Side-chain swaps in an antibody Fv against Pseudomonas QslA

Target, the LasR-specific antiactivator QslA: MTNSNNLIVLPSNTHPVEIPAADGQPGLTLTWPIPTQPAADQGILLAESWLAGEADGYLWTRLVHGRIEHMDNWRRMAFEIGFLTRLQQRLGRMPE

Starting Fv: VH: QVQLVQSGAEVKKPGSSVKVSCEASGVNLRIYIFSWVRQAPGQGLEWMGGIMPFRDTTNYAQKFQGRVTITADGLTSTVYMELSRLRSEDTAVYFCARLKYSPKTDHYVLEIWGQGTMVTVSA VL: DIQMTQSPSSLSASVGDRVTITCRASQSIDSALNWYQQKPGKAPSLLIFSADDLASGVPSRFSGSGSGTDFTLTISSLQPEDFATYYCQQSYYEPWTFGQGTKVEIK

Computed backbone of the complex, before any changes:
């Protein structure tokens, strides 16, 4: 995979997590041992809500409080990746 | 308090299409997730698919792939489901639902339901 | 597809009885199991989510339990307004699927 987002594939990973492209910026696909797509989508959702003015406060506060609600570290990571990827896409900066 | 208000009952001929609306008054659709579920007379519930406007994605049950289209109109806060090439076995009540996320299980729940729209397909 | 099998398909019980409905998944769904109540002529309404979490406004006589493949809905003291059909539903793996329903009749 030559995507600048660096897909990491582990031997038992069969469950994709997808963050779609947005604002002309590339999307991201990862694979893990367990299904985490809803958590990643909640990360995307939080980013969009903050940008639309539906949530206030500092960005990191929303990230930290959002992640601790999730049941395990895989879901917390998926949530963080969804949140941060969407924010970077909306900033219009190409990952390297 | 959110209510999902669906369009009225329809009678259709085989081979035609139906488009059912679901209005989520006063909500920004882009931060919510919606699904459509149908129920044939005297039968159980069947998930058809859903839409995640914030991702610009739709998911459909394979049984309906190619016949169902789910869309959202943010200006009118309305979600639509269109089912094409109707057959008599498509006679059912069609429900829209807004989803709730459960962090405990990392899964969705059909939390708020529209009142249902009866679609009758007969010659 | 994950098949959801409810038992029984129907039952009759008296007001005040303890009622138990079971739901079995064809493969593990962890705790991604929801219960819905549907009264005649009405839309379904959420009763229990995530196997054992009571939805807002639902009376405490309703409870859910289970994980993996075997789940139970319990009504500790059946009331006349509990006449309805109950559906379990998994949201672990698409397509999301429902049990066939359990019709509860009073008396």
């Amino acid at each position: 995979m030559t995507n600048s987002n660096n897909l990491i594939v582990l031997p038992s990973n069969t469950h994709p997590v997808e963050i779609p492209a947005a604002d002309g910026q590339p999307g991201l696909t990862l694979t893990w041992p367990i299904p985490t797509q809803p958590a990643a989508d909640q990360g995307i959702l939080l980013a969009e809500s903050w940008l639309a003015g539906e949530a206030d406060g500092y960005l990191w506060t929303r990230l930290v409080h959002g992640r601790i609600e999730h049941m395990d570290n895989w879901r917390r990571m998926a949530f963080e990746i969804g949140f941060l990827t969407r924010l970077q896409q909306r900033l219009g900066r190409m990952p390297e | 308090q959110v209510q999902l208000v669906q369009s009225g009952a329809e009678v259709k001929k085989p081979g035609s299409s139906v488009k059912v609306s679901c209005e989520a008054s006063g909500v920004n659709l882009r931060i919510y997730i919606f699904s459509w579920v149908r129920q044939a007379p005297g039968q159980g519930l069947e998930w058809m698919g859903g839409i995640m406007p914030f991702r610009d994605t739709t998911n459909y049950a394979q049984k309906f792939q190619g016949r169902v289209t789910i869309t959202a109109d943010g200006l009118t806060s309305t979600v639509y489901m269109e089912l094409s090439r109707l057959r008599s076995e498509d006679t059912a009540v069609y429900f829209c639902a807004r989803l709730k996320y459960s962090p405990k299980t990392d899964h969705y729940v059909l939390e708020i339901w529209g009142q249902g729209t009866m679609v009758t397909v007969s010659a | 597809d994950i098949q959801m099998t409810q038992s029984p398909s129907s039952l009759s019980a008296s007001v005040g009885d303890r009622v138990t409905i079971t739901c079995r998944a064809s493969q593990s769904i962890d705790s991604a199991l929801n219960w819905y109540q549907q009264k005649p002529g009405k839309a379904p309404s959420l009763l229990i989510f995530s196997a054992d979490d009571l939805a807002s406004g639902v009376p405490s006589r309703f409870s859910g339990s289970g994980s993996g493949t075997d789940f139970t809905l319990t009504i500790s003291s059946l009331q006349p307004e509990d006449f309805a059909t109950y559906y379990c539903q998994q949201s672990y793996y698409e397509p999301w699927t429902f049990g066939q329903g359990t019709k509860v009749e009073i008396k």

The site centred on a QslA helix offering hydrophobic surface (Pro38, Ile44, Leu45) among polar and acidic residues (Asp41, Gln42, Glu48), with Glu69, His70 and Arg75 nearby. All structures and binding effects here came from computation, and none was measured. Numbering runs sequentially along each chain rather than following an antibody scheme.

1. The first design carried heavy-chain R30T + F54R + Y101H. Arg30 had sat near QslA's like-charged Arg90, Phe54 had covered target Asp41, Ile44 and Leu45, and Tyr101 had touched target Pro38, Gln42 and His70. Against the starting Fv, the variant lost heavily on predicted affinity. No reliable bound structure emerged. Putting a charge on the hydrophobic patch under position 54 may have been costly, but the swaps were not tested separately.

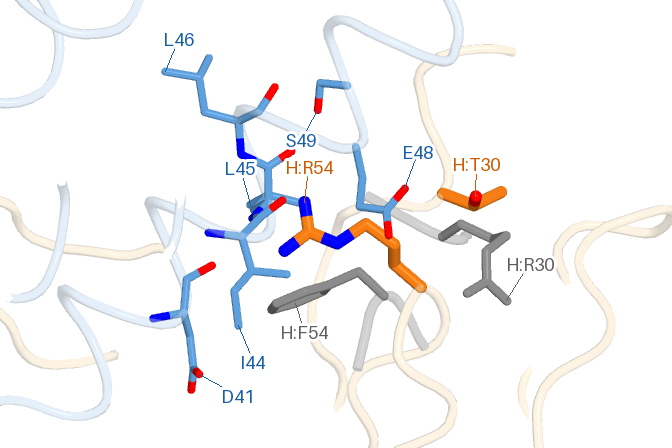
Heavy-chain F54R + R30T overlaid on the starting pose near QslA Asp41, Ile44, Leu45 and Glu48, with old side chains gray, new ones orange and target residues blue. Throughout, dashed lines are the polar contacts of just the one model drawn; the text follows the consensus of the predictions, so the two can differ.

2. Heavy-chain F54L replaced the ring that lay on target Asp41, Ile44 and Leu45, at a position whose backbone hydrogen-bonded to target Arg86. In the modelled complex, the variant bound less favorably than the best design so far, still the starting Fv. Leucine kept Ile44 and Leu45 and reached Glu48, but gave up Asp41 and the backbone bond. Hydrophobicity alone seemed insufficient, and a flat ring probably covered this helix face better than a branched chain.

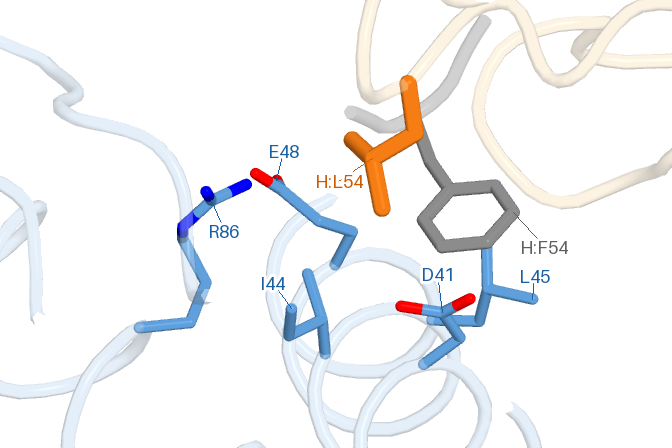
Heavy-chain F54L beside QslA Asp41, Ile44, Leu45, Glu48 and Arg86.

3. Heavy-chain F54Y added a hydroxyl to the same ring over target Asp41, Ile44 and Leu45. By prediction, it seemed to hurt binding. Tyrosine retained that packing and hydrogen-bonded to Asp41, but the backbone bond to target Arg86 disappeared, as did the bond from heavy-chain Tyr108 to target Gln42. Accommodating the hydroxyl may have shifted the loops, and a new hydrogen bond does not always repay the cost of stripping water from its partners.

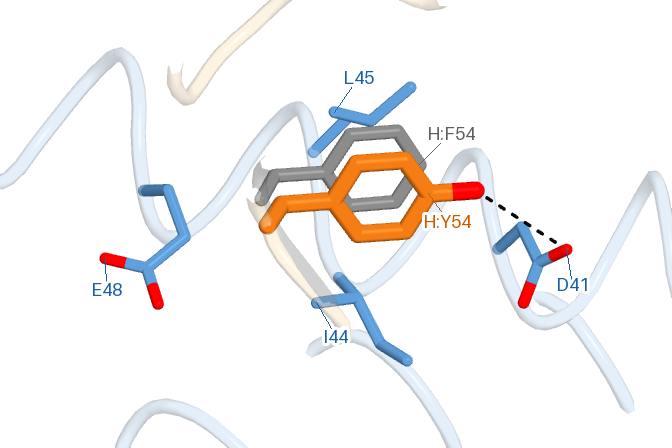
Heavy-chain F54Y with QslA Asp41, Ile44, Leu45 and Glu48.

4. Heavy-chain D106N neutralized an aspartate that had formed a salt bridge with target Arg75, touched Pro38 and hydrogen-bonded to the Ala39 backbone. Carrying it, the Fv was expected to attach less firmly. Asparagine still touched target Pro38 and Arg75, but bonded to the Pro35 backbone instead, and heavy-chain Tyr108 lost its bond to target Gln42. Since the two side chains are nearly the same size, the missing charge beside Arg75 was a likely cause.

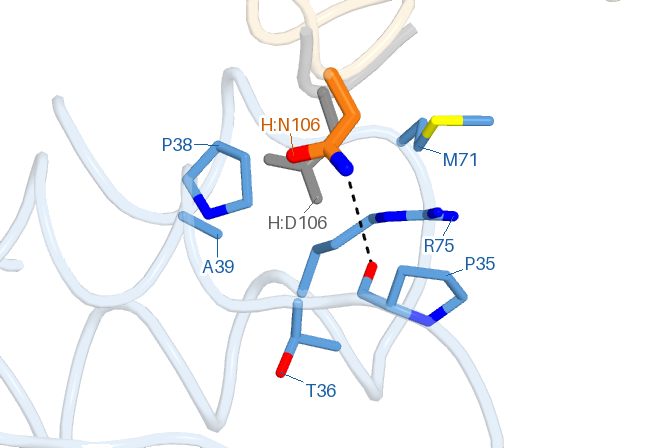
Heavy-chain D106N among QslA Pro35, Pro38, Ala39 and Arg75.

5. Next came heavy-chain R55Q + P103K. Arg55 had formed salt bridges with target Glu18 and Asp41 and leaned on Pro20, while Pro103 had rested against target Glu69. The computed outcome for target engagement was a large loss. Gln55 touched target Pro20 and Ile44 with no charge pairing, whereas Lys103 gained a salt bridge to Glu69. That bridge apparently could not offset losing the positive charge at 55, the proline's stiffening of its loop, or both.

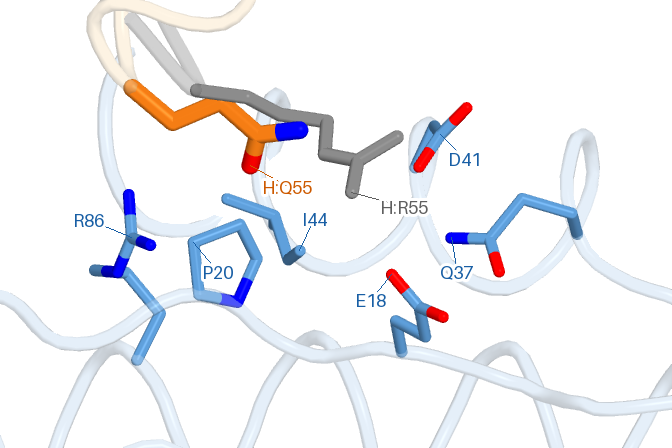
Heavy-chain R55Q near QslA Glu18, Pro20, Asp41 and Ile44.

6. Heavy-chain I31F + F54P + Y108F changed each heavy-chain binding loop. Ile31 had touched target Leu45, Ser49 and Glu54, Phe54 had covered the Ile44 patch, and Tyr108 had met target Pro38 and Gln42. Against the best design so far, the variant lost on predicted affinity. Phe31 spread over target Glu48, Ser49, Ala52 and Glu54, and Phe108 lay on Pro38, Asp41 and Leu45 without a hydrogen bond. Pro54 reached only target Leu45, making it a plausible culprit, though not an isolated one.

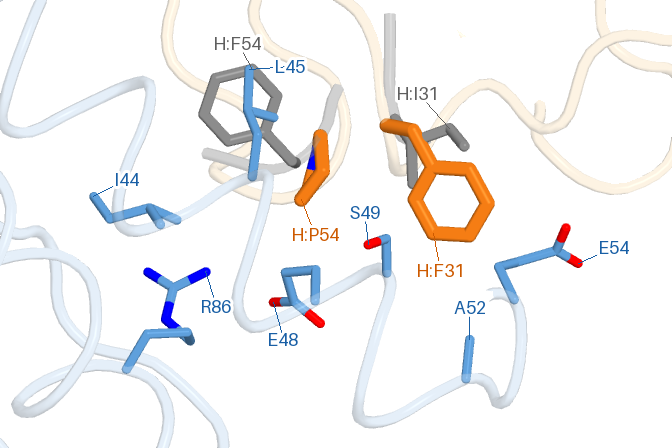
Heavy-chain I31F + F54P alongside QslA Ile44, Leu45, Glu48, Ser49, Ala52 and Glu54.

7. Heavy-chain I33D + P103Y replaced an isoleucine that only grazed target Gln42 and the proline against target Glu69. In the calculations, this variant bound far less favorably than the best design so far. It could not be placed on QslA with any certainty, so no contacts explained the result. An added acid near an acidic helix, or a loop deprived of its proline, might have been responsible.

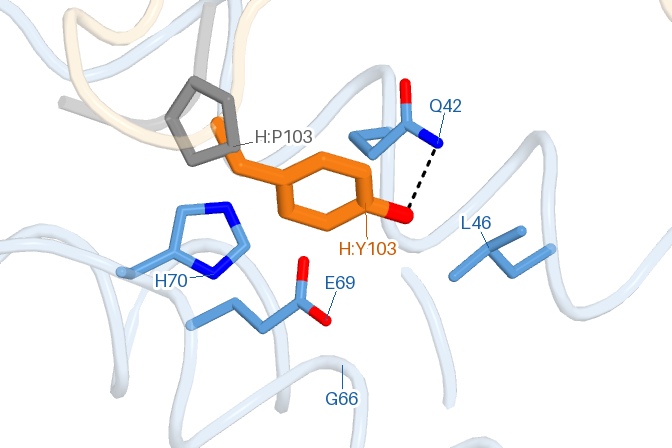
Heavy-chain P103Y near QslA Gln42, Leu46, Glu69 and His70.

8. Heavy-chain I31S + R55T + Y101V shortened three side chains. Ile31 had contacted target Leu45, Ser49 and Glu54, Arg55 had paired with target Glu18 and Asp41, and Tyr101 had met target Pro38, Gln42 and His70. The combination seemed to hurt predicted binding badly. The bound arrangement was left uncertain. Removing packing and charge together may have taken away too much, but no single swap could be blamed.

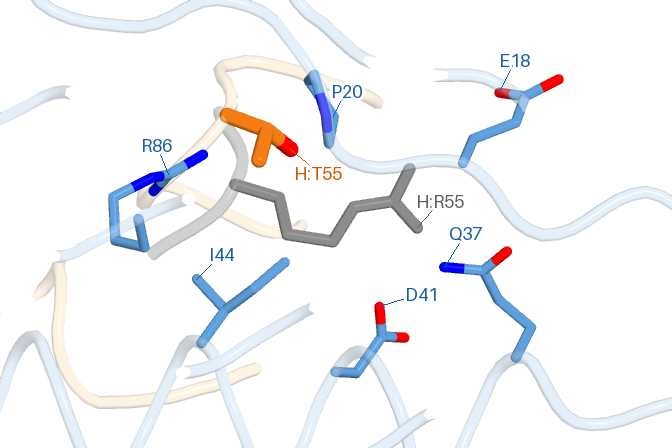
Heavy-chain R55T with QslA Glu18, Pro20, Asp41 and Ile44.

9. Heavy-chain I31W + H107Y + light-chain Y92V was also made on the starting Fv. Ile31 had lain on target Leu45, Ser49 and Glu54, His107 had lacked a lasting contact, and Tyr92 had just brushed target Pro35. With these swaps, the Fv was expected to attach more firmly, and all three were carried forward. Trp31 kept isoleucine's contacts and added target Glu48 and Ala52. Heavy-chain Arg30 gained a salt bridge to Glu48, although Phe54 lost its backbone bond to target Arg86. Neither Tyr107 nor Val92 touched QslA consistently, so the broad indole ring was the most visible explanation, but its contribution was not separated from theirs.

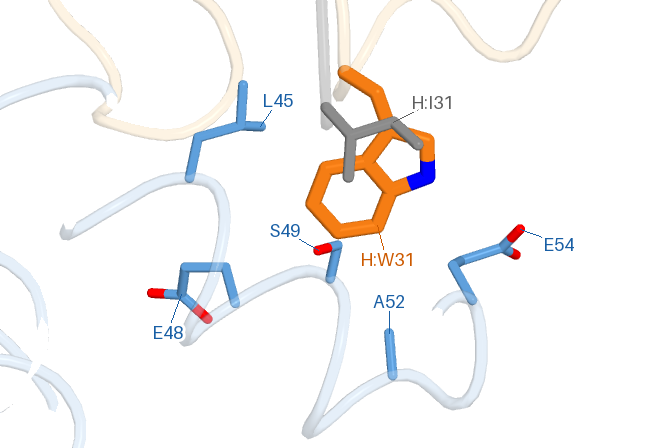
Heavy-chain I31W beside QslA Leu45, Glu48, Ser49, Ala52 and Glu54.

10. Heavy-chain R55K + Y101S altered the arginine paired with target Glu18 and Asp41 and the tyrosine that touched target Pro38 and Gln42 and bonded to His70. The predicted outcome for engagement was an improvement, and both swaps were kept. Lys55 preserved the Asp41 salt bridge and lay against target Pro20 and Ile44. Ser101 made no lasting contact, while heavy-chain Asp106 left target Pro38 and Ala39 to hydrogen-bond with His70 and the Met71 backbone. Removing the ring may have let that loop resettle while lysine maintained the charge pairing.

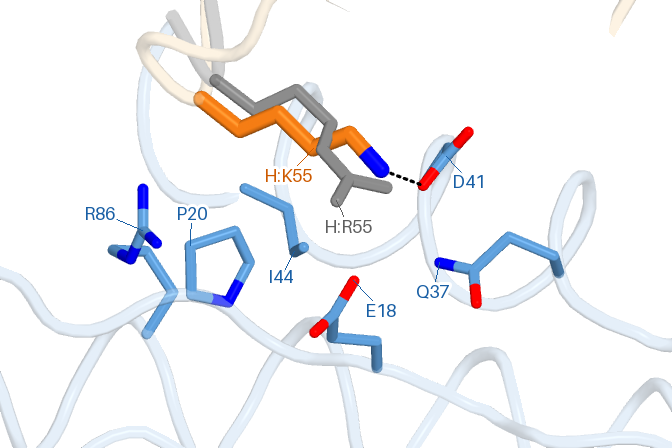
Heavy-chain R55K among QslA Glu18, Pro20, Asp41 and Ile44.

11. Heavy-chain T58A trimmed a residue with no consistent contact to QslA. Against the best design so far, it won on predicted affinity and was carried forward. Alanine did not engage the target either, and the only contact change was that heavy-chain Trp31 left target Leu45. The contacts did not explain this gain.

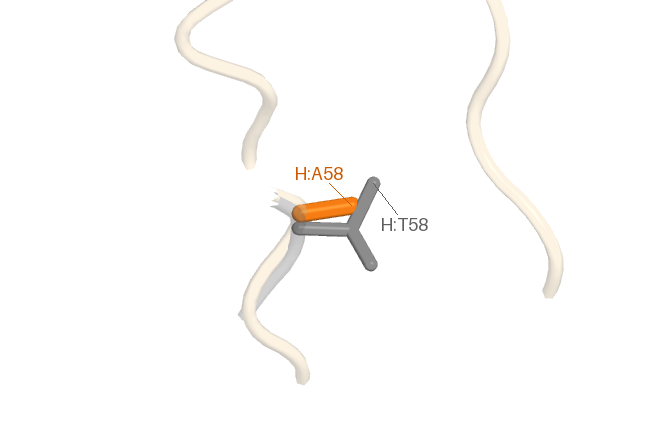
Heavy-chain T58A, with no QslA residue close enough to be drawn.

12. Heavy-chain W31N put a small amide in place of the indole spanning target Glu48, Ser49, Ala52 and Glu54. As modelled, the variant bound far less favorably than the best design so far. No trustworthy pose remained. This single swap showed how much the prediction depended on Trp31, probably because asparagine could not cover the same broad surface.

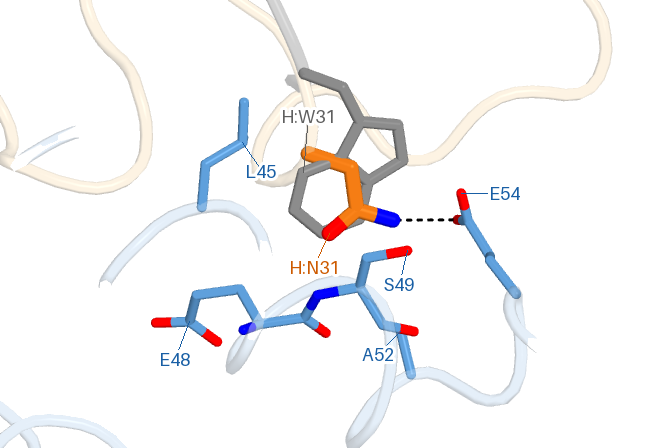
Heavy-chain W31N near QslA Leu45, Glu48, Ser49, Ala52 and Glu54.

13. Heavy-chain R30K + T105H + Y108T came next. At this stage Arg30 paired with target Glu48, Thr105 touched target Gln42, and Tyr108 lay on target Gln37 and Pro38 while hydrogen-bonding to Asp41. The set seemed to hurt computed binding severely. None of the new side chains held a target contact. Heavy-chain Tyr107 also lost a bond it had acquired to target Arg75, and light-chain Asp30 came away from target Pro35. Any of these losses could have contributed, and lysine did not reproduce arginine's salt bridge despite sharing its charge.

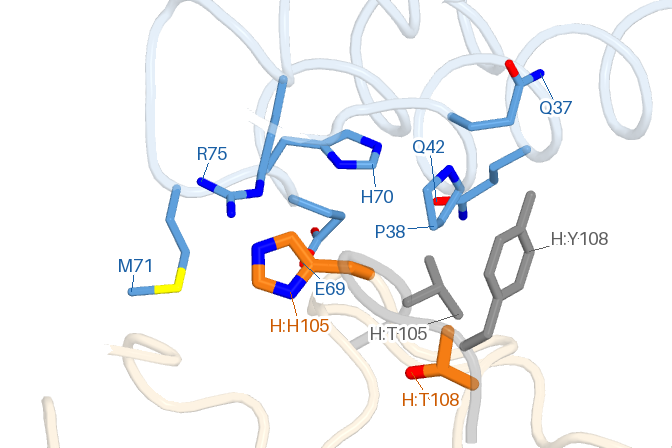
Heavy-chain T105H + Y108T with QslA Gln37, Pro38, Gln42, His70 and Arg75.

14. Heavy-chain I33P + F54P + Y108N replaced an isoleucine with no regular target contact, the ring over target Asp41, Ile44 and Leu45, and the tyrosine at target Gln37, Pro38 and Asp41. Carrying these, the Fv was expected to attach much less firmly. Its position on QslA could not be determined reliably. Losing both aromatic rings was a plausible cause, and the prolines may also have distorted the backbone.

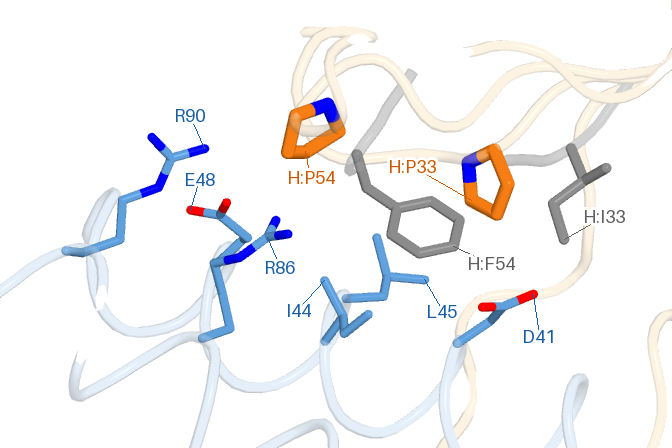
Heavy-chain F54P + I33P near QslA Asp41, Ile44, Leu45 and Glu48.

15. Heavy-chain Y108V changed only the tyrosine that rested on target Gln37 and Pro38 and bonded to Asp41. The predicted outcome for engagement was a large loss. Valine made no lasting contact. Heavy-chain Tyr107 again lost its bond to target Arg75, and light-chain Asp30 left target Pro35, which light-chain Tyr93 touched instead. Tyrosine's reach and hydroxyl probably both engaged the helix and helped hold neighboring contacts in place.

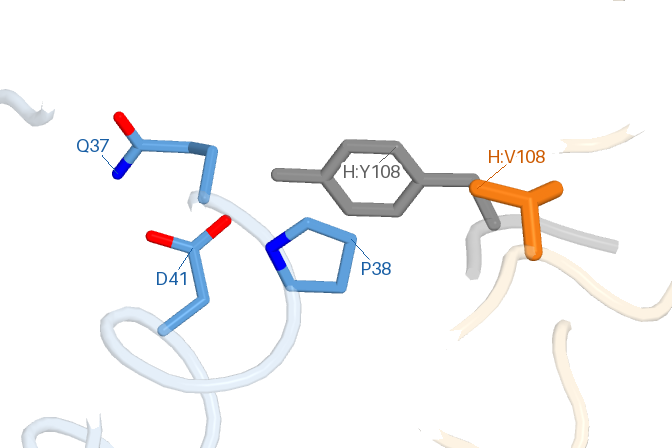
Heavy-chain Y108V beside QslA Gln37, Pro38 and Asp41.

Design 11 was the best overall, with predicted binding far better than the start. It carried heavy-chain I31W + R55K + T58A + Y101S + H107Y and light-chain Y92V.

Final Fv: VH: QVQLVQSGAEVKKPGSSVKVSCEASGVNLRWYIFSWVRQAPGQGLEWMGGIMPFKDTANYAQKFQGRVTITADGLTSTVYMELSRLRSEDTAVYFCARLKSSPKTDYYVLEIWGQGTMVTVSA VL: DIQMTQSPSSLSASVGDRVTITCRASQSIDSALNWYQQKPGKAPSLLIFSADDLASGVPSRFSGSGSGTDFTLTISSLQPEDFATYYCQQSVYEPWTFGQGTKVEIK

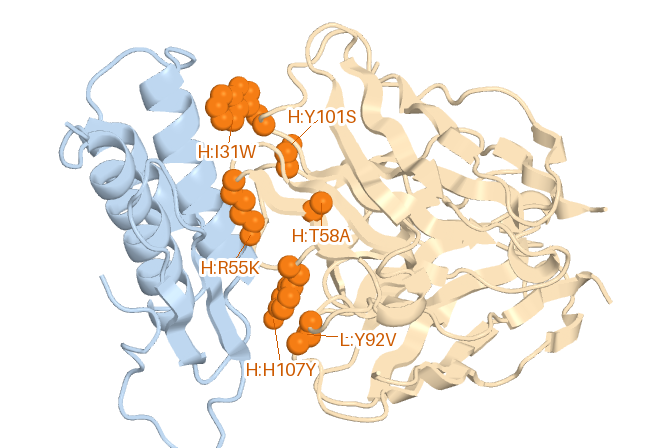
The whole final complex, with QslA pale blue, the Fv pale orange and side chains that differ from the start as orange spheres.

The predictions favored heavy-chain aromatics along the QslA helix: Trp31 over target Glu48, Ser49, Ala52 and Glu54, Phe54 over Asp41, Ile44 and Leu45, and Tyr108 against Gln37 and Pro38 with a hydrogen bond to Asp41. Single swaps supported each choice. Asparagine at 31 and valine at 108 were very costly, and even leucine or tyrosine fell short at 54.

Around those rings, the predictions favored complementary charges. Heavy-chain Arg30 paired with target Glu48 and Lys55 with target Asp41, though both positions were only changed in combinations. Heavy-chain 106 preferred aspartate to asparagine in the starting Fv. In the confidently modelled final complex it bonded to target His70 and Met71, while light-chain Asp30 supplied the salt bridge to target Arg75 and heavy-chain Tyr107 added a hydrogen bond there. Small residues had a place too, as alanine was favored at heavy-chain 58 and serine was accepted at 101 alongside Lys55.

The clearest thing to avoid, by these predictions, was shrinking the three aromatic anchors. With less certainty, they also argued against neutralizing heavy-chain 55, replacing Pro103, or introducing charge or proline at 33 and 54.